The binder covers a largely hydrophobic surface on the purine-binding chemotaxis protein from Candidatus Methanollivieraceae. Nonpolar side chains from a short helix, nearby loops and strands form the patch, with glutamates and lysines among them.

Target sequence: MEDEQFVIFDLGCEQYGVEISQVREIIRPKDMTRIPNAPDYVEGVINLRGQVTTVINLGRRLGFSDEGRDEKEGKRIIVIEYEGSPIGMLVDNVRDVKRLSSDDMEELPPLISKNLKGEFLRSVGKIGEELILIVDLNKILSKEEVEGISG

The starting minibinder, 91 residues long: QNYLSPAQIDFLLDKLKNKPAYIGLIEKFRKVFLKYPGVIVNMEKNEVSKEEVEALKKIVDEDPQAQIFLLKFFFLYKGNKKELEEIAKQQ

This is the structural model for those sequences.
């Protein structure tokens, strides 16, 4: 039986998972520089070992309000690699890494993946009575949006 | 059965009421589920009509959390079929 490992993180009251192979590293948010005139979902940039890395406020990108999500000491940046360049995803908290088997996972109903705005959702994981929303972080931004912030 | 009764819809919606982000979505989705009481069963069968898709899409286009809500409702439906059958017996 094939198991997959997921980094489990929070946005608001929901748990999400991203396949560990998408994650380059996880860091604490520090020394973020704001970008004038950037979209509201761009938190800023950081210097990641000499590399300027744009940080996306993932909650804002997904349309969540900052209410109850700001000022949390548990925030982390999940760094992914998009077309050879790092992008940071600011999340509300990172819980741990979980191993899920195929028995712990459910496919999305086709309506969500084909007919609604769910293309970033891969599947649903189950841990006890909790649902974990499995996402593909490479699909959070369109190619046009990435070009607009790489500027 | 090919649909959810109003009592069954409300049973499932009640399980989502404790999250502030869902307050406005409960009423919006309740209207769609009452108008199209087969929609969740049809999602499970991959037989959702164009009218059903458009009704759901209107909510999803307005609120990015709506598809997460819909997905959670769908899995509550799948996970609570015994309780839903009990509600049906009392109709």
């Amino acid at each position: 039986m094939e198991d997959e490992q997921f980094v489990i993180f929070d946005l608001g009251c929901e748990q999400y998972g991203v396949e560990i192979s998408q994650v380059r590293e996880i860091i604490r948010p520090k020394d973020m520089t704001r970008i004038p005139n950037a979209p509201d979902y761009v938190e800023g940039v950081i210097n990641l070992r000499g590399q300027v890395t744009t940080v996306i406020n993932l909650g804002r990108r997904l349309g969540f309000s900052d209410e109850g999500r700001d000022e949390k000491e548990g925030k982390r940046i999940i760094v992914i690699e998009y077309e050879g360049s790092p992008i940071g995803m600011l999340v509300d908290n990172v819980r741990d890494v979980k191993r899920l088997s195929s028995d712990d996972m459910e496919e999305l109903p086709p309506l969500i993946s084909k007919n609604l705005k769910g293309e970033f959702l891969r599947s649903v994981g189950k841990i006890g009575e909790e649902l974990i929303l499995i996402v593909d972080l490479n699909k959070i931004l369109s190619k046009e949006e990435v070009e607009g912030i790489s500027g | 059965q090919n649909y959810l009764s109003p009592a069954q819809i409300d049973f499932l919606l009640d399980k989502l009421k404790n999250k502030p982000a869902y307050i406005g979505l409960i009423e919006k989705f309740r209207k769609v589920f009452l108008k199209y009481p087969g929609v969740i069963v049809n999602m499970e069968k991959n037989e959702v009509s164009k009218e059903e898709v458009e009704a759901l899409k209107k909510i999803v286009d307005e609120d990015p959390q709506a598809q997460i809500f819909l997905l959670k409702f769908f899995f509550l439906y799948k996970g609570n079929k015994k309780e839903l059958e009990e509600i049906a017996k009392q109709q």

Every structure and binding change here comes from a computer model judging predicted interfaces, not from measurement.

The binder's fifth helix supplies most of the contacts, at positions 64 to 78, helped by other helices and loops. Each design modifies the parent sequence, meaning the best one so far. Swapped residues always belong to the binder, and the residues they touch belong to the target.

## Design 1

Q: In the fifth helix, Leu71 touches Leu108, Pro109 and Val124, while Lys72 forms a salt bridge with Glu14. What do leucine 71 to phenylalanine and lysine 72 to alanine do to recognition?

A: Predicted recognition suffers greatly. Phe71 meets Leu108, Ile112 and Leu121, but Ala72 holds no lasting contact. Shortening position 72 may be costly, though the swaps are not tested separately.

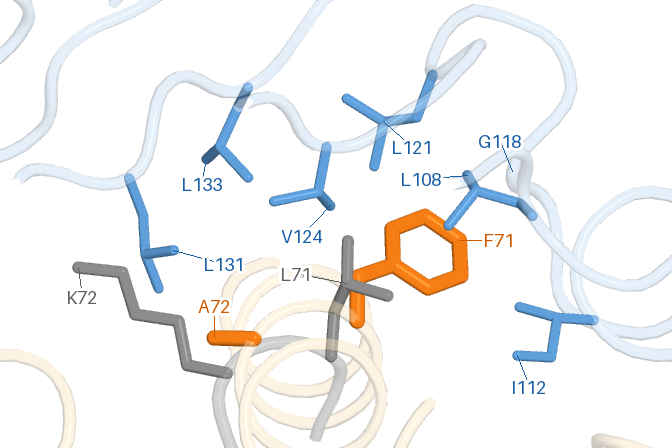
Leucine 71 to phenylalanine and lysine 72 to alanine, with old side chains gray, new ones orange, and target residues including Leu108, Ile112 and Leu121 blue. Only one of the repeated predictions is pictured each time, with dashes for its possible hydrogen bonds; the discussion ignores those that don't recur across predictions.

## Design 2

Q: Loop residue Asn46 touches Pro110, fourth-helix Leu56 grazes Leu111, and Phe75 lies against Glu106, Val124 and Leu131. Before we order asparagine 46 to serine, leucine 56 to alanine and phenylalanine 75 to glycine, do they hurt binding?

A: Yes, predicted binding suffers. Ser46 keeps Pro110, Ala56 brushes Leu116, and Gly75 hardly reaches Leu131. Losing the ring probably uncovers hydrophobic surface, and glycine tends to destabilise helices.

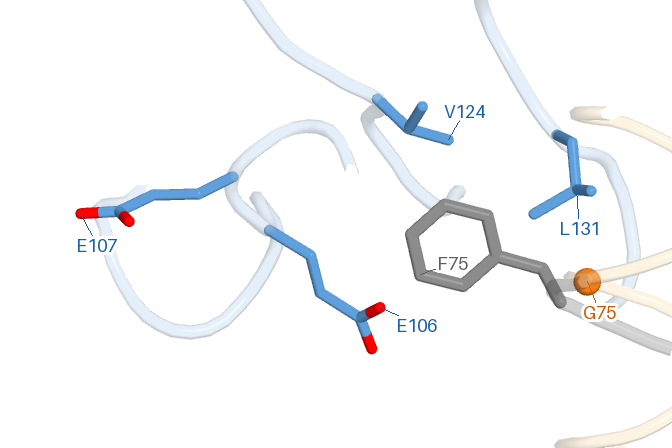
Phenylalanine 75 to glycine, beside target Glu106, Val124 and Leu131.

## Design 3

Q: Loop residue Lys19 touches Cys13 and pairs with Glu14, Asn46 meets Pro110, and Pro64 meets Leu62 and Gly63. How do lysine 19 to phenylalanine, asparagine 46 to tyrosine and proline 64 to leucine alter recognition?

A: Modelled recognition worsens sharply. The binder cannot be placed reliably, so contacts offer no explanation.

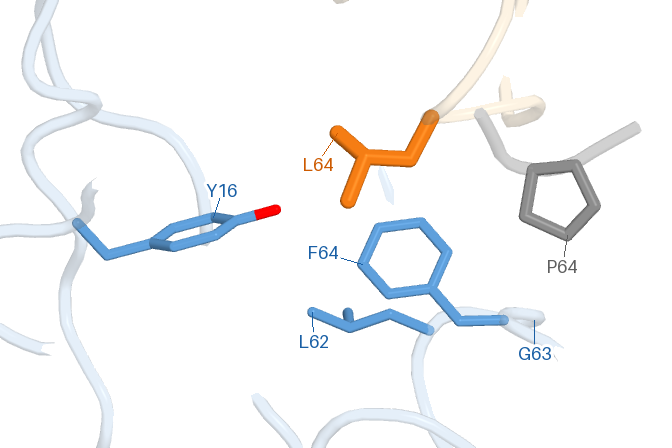
Proline 64 to leucine, with target Leu62, Gly63 and Phe64.

## Design 4

Q: Lys19 pairs with Glu14, Asn46 touches Pro110, and Lys78 pairs with Glu106. What is the effect of lysine 19 to alanine, asparagine 46 to leucine and lysine 78 to arginine?

A: Recognition is predicted to suffer. Leu46 and Arg78 keep their partners, while Ala19 lets go of Cys13 and Glu14, a plausible source of the decline.

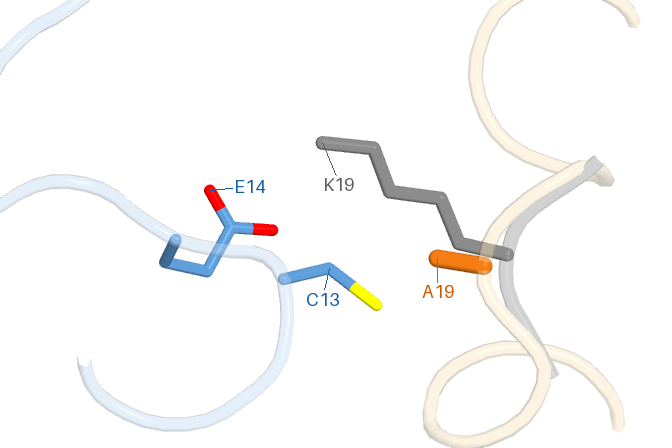
Lysine 19 to alanine, near target Cys13 and Glu14.

## Design 5

Q: Lys19 contacts Cys13 and Glu14, and third-helix Met43 rests on Pro109 and Leu111. Would lysine 19 to tyrosine and methionine 43 to tryptophan hurt binding?

A: Yes, computed binding weakens. Trp43 adds Ile112, but Tyr19 keeps only Cys13. Binder Leu70 loses Ile112, and binder Asp61 loses its salt bridge to Lys117. The bulky indole may unsettle neighbouring packing.

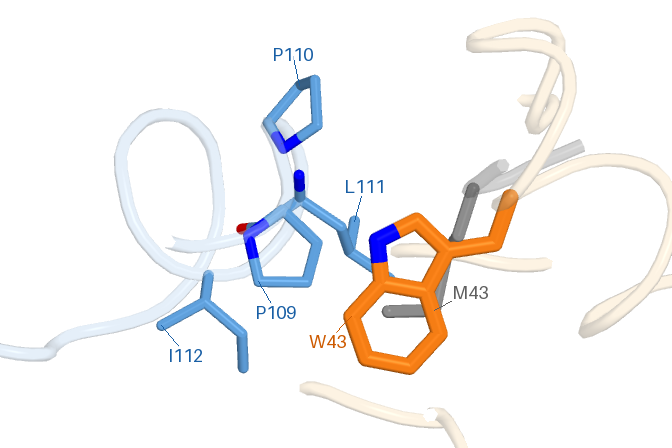
Methionine 43 to tryptophan, beside target Pro109, Leu111 and Ile112.

## Design 6

Q: Gln65 touches Phe64, Gln67 hydrogen-bonds to the backbone of Lys117 and Gly118, and Leu71 meets Leu108, Pro109 and Val124. How do glutamine 65 to arginine, glutamine 67 to asparagine and leucine 71 to phenylalanine change recognition?

A: Predicted recognition is essentially unchanged, and the parent sequence stays. Arg65 adds a backbone hydrogen bond with Leu62, Asn67 bonds to the backbone of Leu116 and Lys117, and Phe71 spreads onto Ile112, Leu121 and Leu133. Phenylalanine is tolerated in this company, which casts suspicion on Ala72 in design 1.

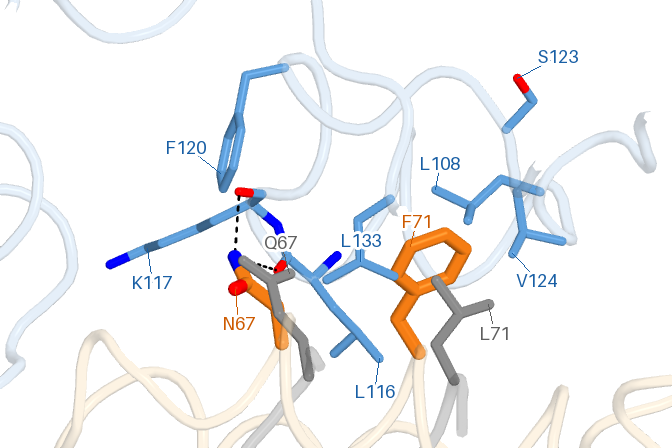
Leucine 71 to phenylalanine and glutamine 67 to asparagine, among target Leu108, Leu116, Lys117 and Val124.

## Design 7

Q: Asn46 touches Pro110, and Leu70 touches Ile112. What happens to recognition with asparagine 46 to phenylalanine and leucine 70 to tyrosine?

A: Modelled recognition suffers. Phe46 retains Pro110 and Tyr70 adds Leu111, yet binder Ile68 loses Phe64 and binder Leu71 loses Pro109. The larger rings may shift the fifth helix.

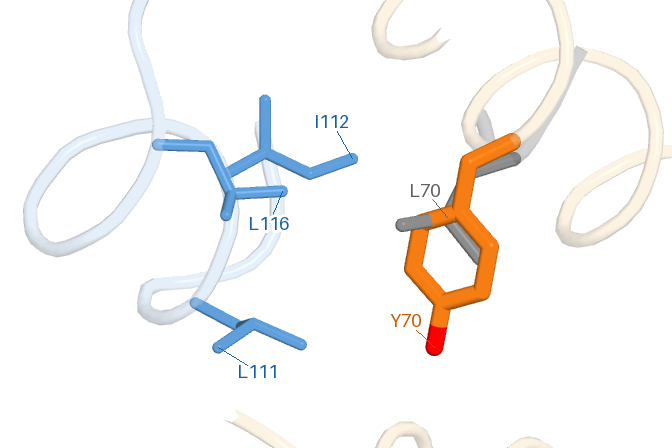
Leucine 70 to tyrosine, near target Leu111, Ile112 and Leu116.

## Design 8

Q: Second-helix Tyr22 hydrogen-bonds to Glu14, and fourth-helix Lys57 leans on Leu116. Before we order tyrosine 22 to asparagine and lysine 57 to methionine, do they harm binding?

A: No, they are predicted to be essentially neutral, and neither is kept. Asn22 leaves the interface, and binder Lys19 loses its salt bridge. Met57 touches Leu116 and Lys117, perhaps compensating.

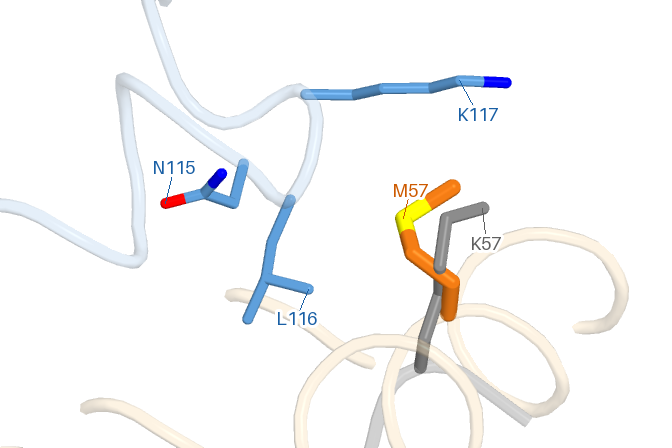
Lysine 57 to methionine, beside target Asn115, Leu116 and Lys117.

## Design 9

Q: Lys19 contacts Cys13 and Glu14, and Lys57 contacts Leu116. How do lysine 19 to glutamine and lysine 57 to isoleucine alter recognition?

A: Computed recognition is about the same, so the parent sequence stands. Gln19 keeps Cys13 and Ile57 keeps Leu116, suggesting that neither positive charge is essential.

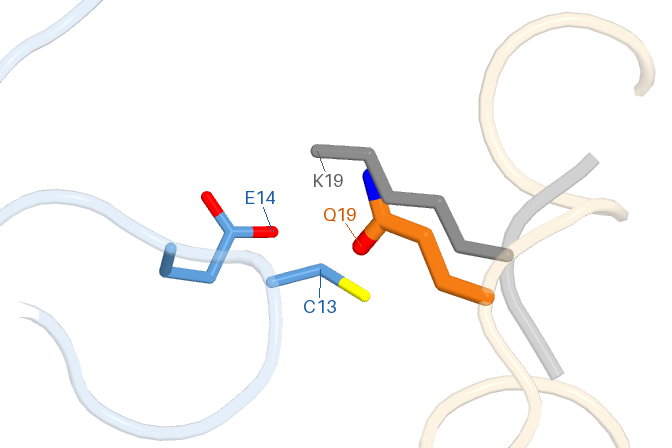
Lysine 19 to glutamine, near target Cys13 and Glu14.

## Design 10

Q: Loop residue Ser5 has no stable contact, Asn46 touches Pro110, and Lys72 pairs with Glu14. What do serine 5 to threonine, asparagine 46 to aspartate and lysine 72 to glutamine do to recognition?

A: Predicted recognition improves, and all three swaps enter the parent sequence. Thr5 stays off the interface. Asp46 keeps Pro110 and gains a salt bridge to Lys114, while Gln72 trades Glu14 for Leu131. The new charge pair may help, and glutamine, unlike alanine, is long enough to reach the target.

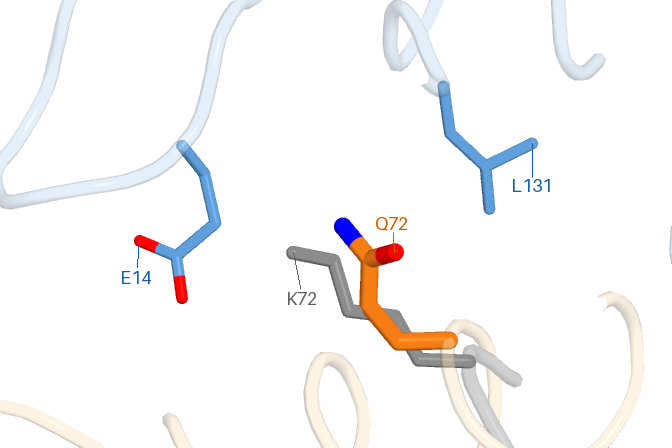
Lysine 72 to glutamine, with target Glu14 and Leu131.

## Design 11

Q: Lys19 now touches only Cys13, and Leu70 skims Leu111, Ile112 and Leu116. Would lysine 19 to arginine and leucine 70 to arginine hurt binding?

A: Yes, predicted binding suffers badly. Arg19 pairs with Glu14 and Arg70 meets Ile112, but the binder's fourth helix loses contacts with Asn115 and Leu116. A long, charged side chain probably fits poorly beside the nonpolar neighbours of position 70.

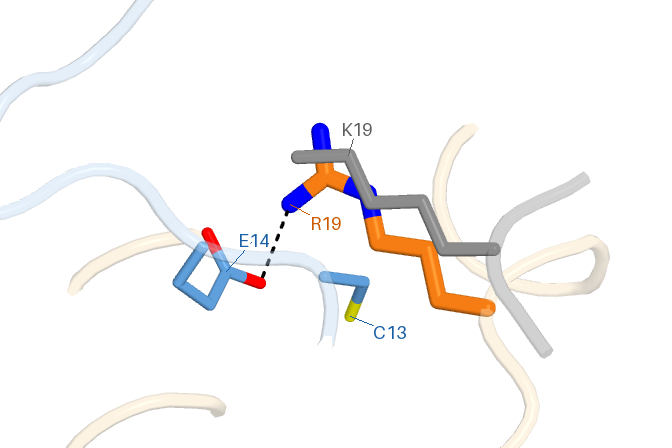
Lysine 19 to arginine, beside target Cys13 and Glu14.

## Design 12

Q: Gln65 rests on Phe64, and Gln67 bonds to the backbone of Lys117 and Gly118. How do glutamine 65 to glutamate and glutamine 67 to leucine alter recognition?

A: Modelled recognition improves, and both swaps join the parent sequence. Glu65 keeps Phe64, while Leu67 nestles among Ile112, Leu116, Phe120 and Leu121. Filling this hydrophobic cluster plausibly outweighs the lost hydrogen bonds, although Glu65 may also contribute.

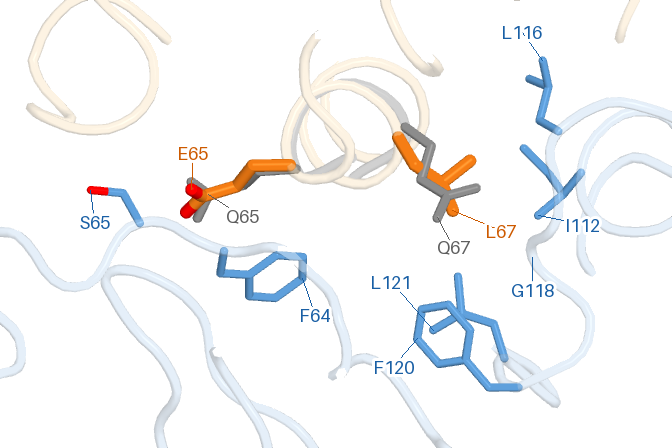
Glutamine 67 to leucine and glutamine 65 to glutamate, with target Phe64, Ile112, Leu116, Phe120 and Leu121.

## Design 13

Q: Pro64 touches Gly63, and Phe75 covers Glu106, Leu108, Val124 and Leu131. What is the effect of proline 64 to tyrosine and phenylalanine 75 to leucine?

A: Computed recognition suffers greatly. Tyr64 moves onto Leu62, Phe120 and Leu121, while Leu75 keeps only Val124 and Leu131. Binder Asp46 loses its salt bridge. Adding bulk at one end of the helix and removing it at the other may tilt the binder.

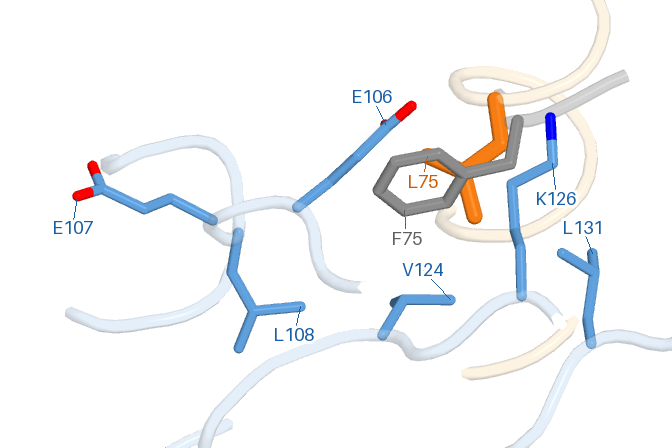
Phenylalanine 75 to leucine, near target Glu106, Leu108, Val124 and Leu131.

## Design 14

Q: Leu56 brushes Leu111 and Leu116, Leu70 grazes Leu116, and Phe75 covers Glu106, Leu108, Val124 and Leu131. Before we order leucine 56 to methionine, leucine 70 to alanine and phenylalanine 75 to tyrosine, do they hurt binding?

A: Yes, binding is expected to suffer. Met56 settles against both leucines, Ala70 just reaches Ile112, and Tyr75 hydrogen-bonds to the Glu107 backbone but loses Leu108. Binder Asp46 and Gln72 lose Lys114 and Leu131 respectively, which may outweigh the gains.

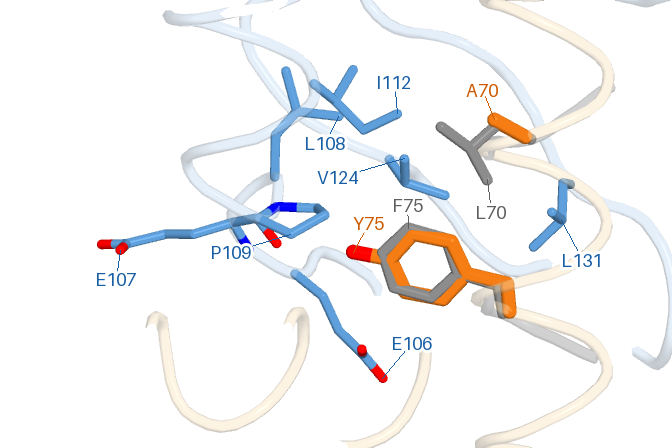
Phenylalanine 75 to tyrosine and leucine 70 to alanine, with target Glu107, Leu108, Ile112 and Val124.

## Design 15

Q: Met43 touches Pro109 and Leu111, loop residue Val48 touches Leu111, and Leu70 grazes Leu116. How do methionine 43 to tryptophan, valine 48 to methionine and leucine 70 to tyrosine change recognition?

A: Predicted recognition worsens steeply. Trp43 meets Pro109 and Ile112, Met48 keeps Leu111, and Tyr70 finds no stable partner. Binder Asp46 loses both Pro110 and Lys114, suggesting crowding around the target's short helix.

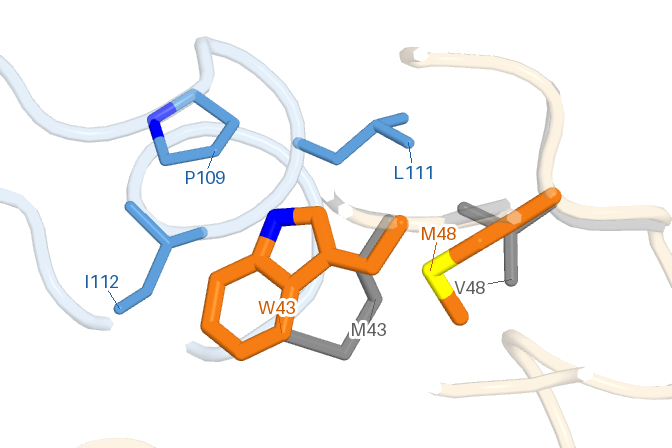
Methionine 43 to tryptophan and valine 48 to methionine, beside target Pro109, Leu111 and Ile112.

## Design 16

Q: Fourth-helix Val60 skims Leu116, Ile68 touches Glu14, Phe64 and Leu133, and Phe74 rests on Pro109. What do valine 60 to tyrosine, isoleucine 68 to tyrosine and phenylalanine 74 to methionine do to recognition?

A: Modelled recognition suffers severely. Tyr60 presses on Leu116, Tyr68 leaves Phe64 and bonds to the Leu131 backbone, and Met74 scarcely reaches Pro109. Binder Lys19 and Tyr22 lose their polar links to Glu14, possibly disturbed by the larger Tyr68.

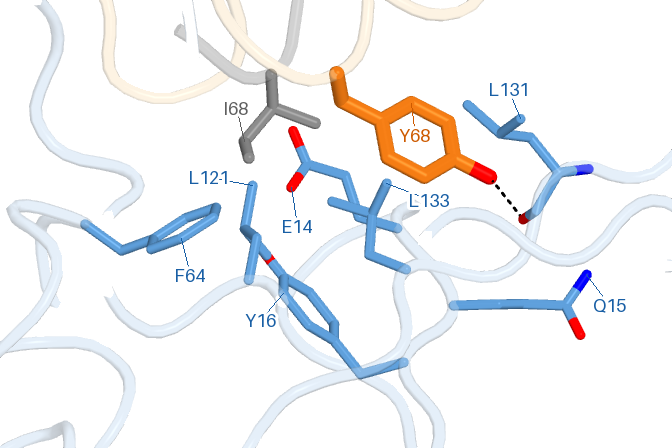
Isoleucine 68 to tyrosine, among target Glu14, Phe64, Leu131 and Leu133.

## What the target wants

Design 12 is the best overall, with predicted binding far better than the start. It carries Thr5, Asp46, Glu65, Leu67 and Gln72.

Final sequence: QNYLTPAQIDFLLDKLKNKPAYIGLIEKFRKVFLKYPGVIVNMEKDEVSKEEVEALKKIVDEDPEALIFLLQFFFLYKGNKKELEEIAKQQ

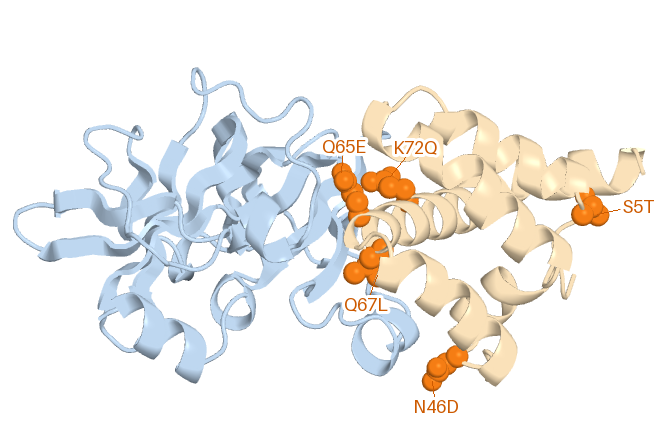
The final complex, with the target pale blue, the binder pale orange and side chains that differ from the start as orange spheres.

The predictions favour a hydrophobic face on the binder's fifth helix: Leu67 in the cluster around target Phe120, aliphatic Ile68 and Leu71 alongside, Phe74 on Pro109, and Phe75 over Val124 and Leu131. Binder Met43 and Val48 extend this packing to Leu111.

Around that core, they favour an acidic binder residue at 46 facing Lys114, glutamine at 72 reaching Glu14 and Leu131, and a retained positive charge at 78 facing Glu106. The charges at binder positions 19 and 57 appear dispensable.

They disfavour designs with tryptophan at 43, tyrosine or arginine at 70, tyrosine at 68, alanine at 72, or the tested replacements for Pro64 and Phe75. Because swaps come in groups, each preference remains an inference, but a new contact repeatedly fails to help when existing ones are lost.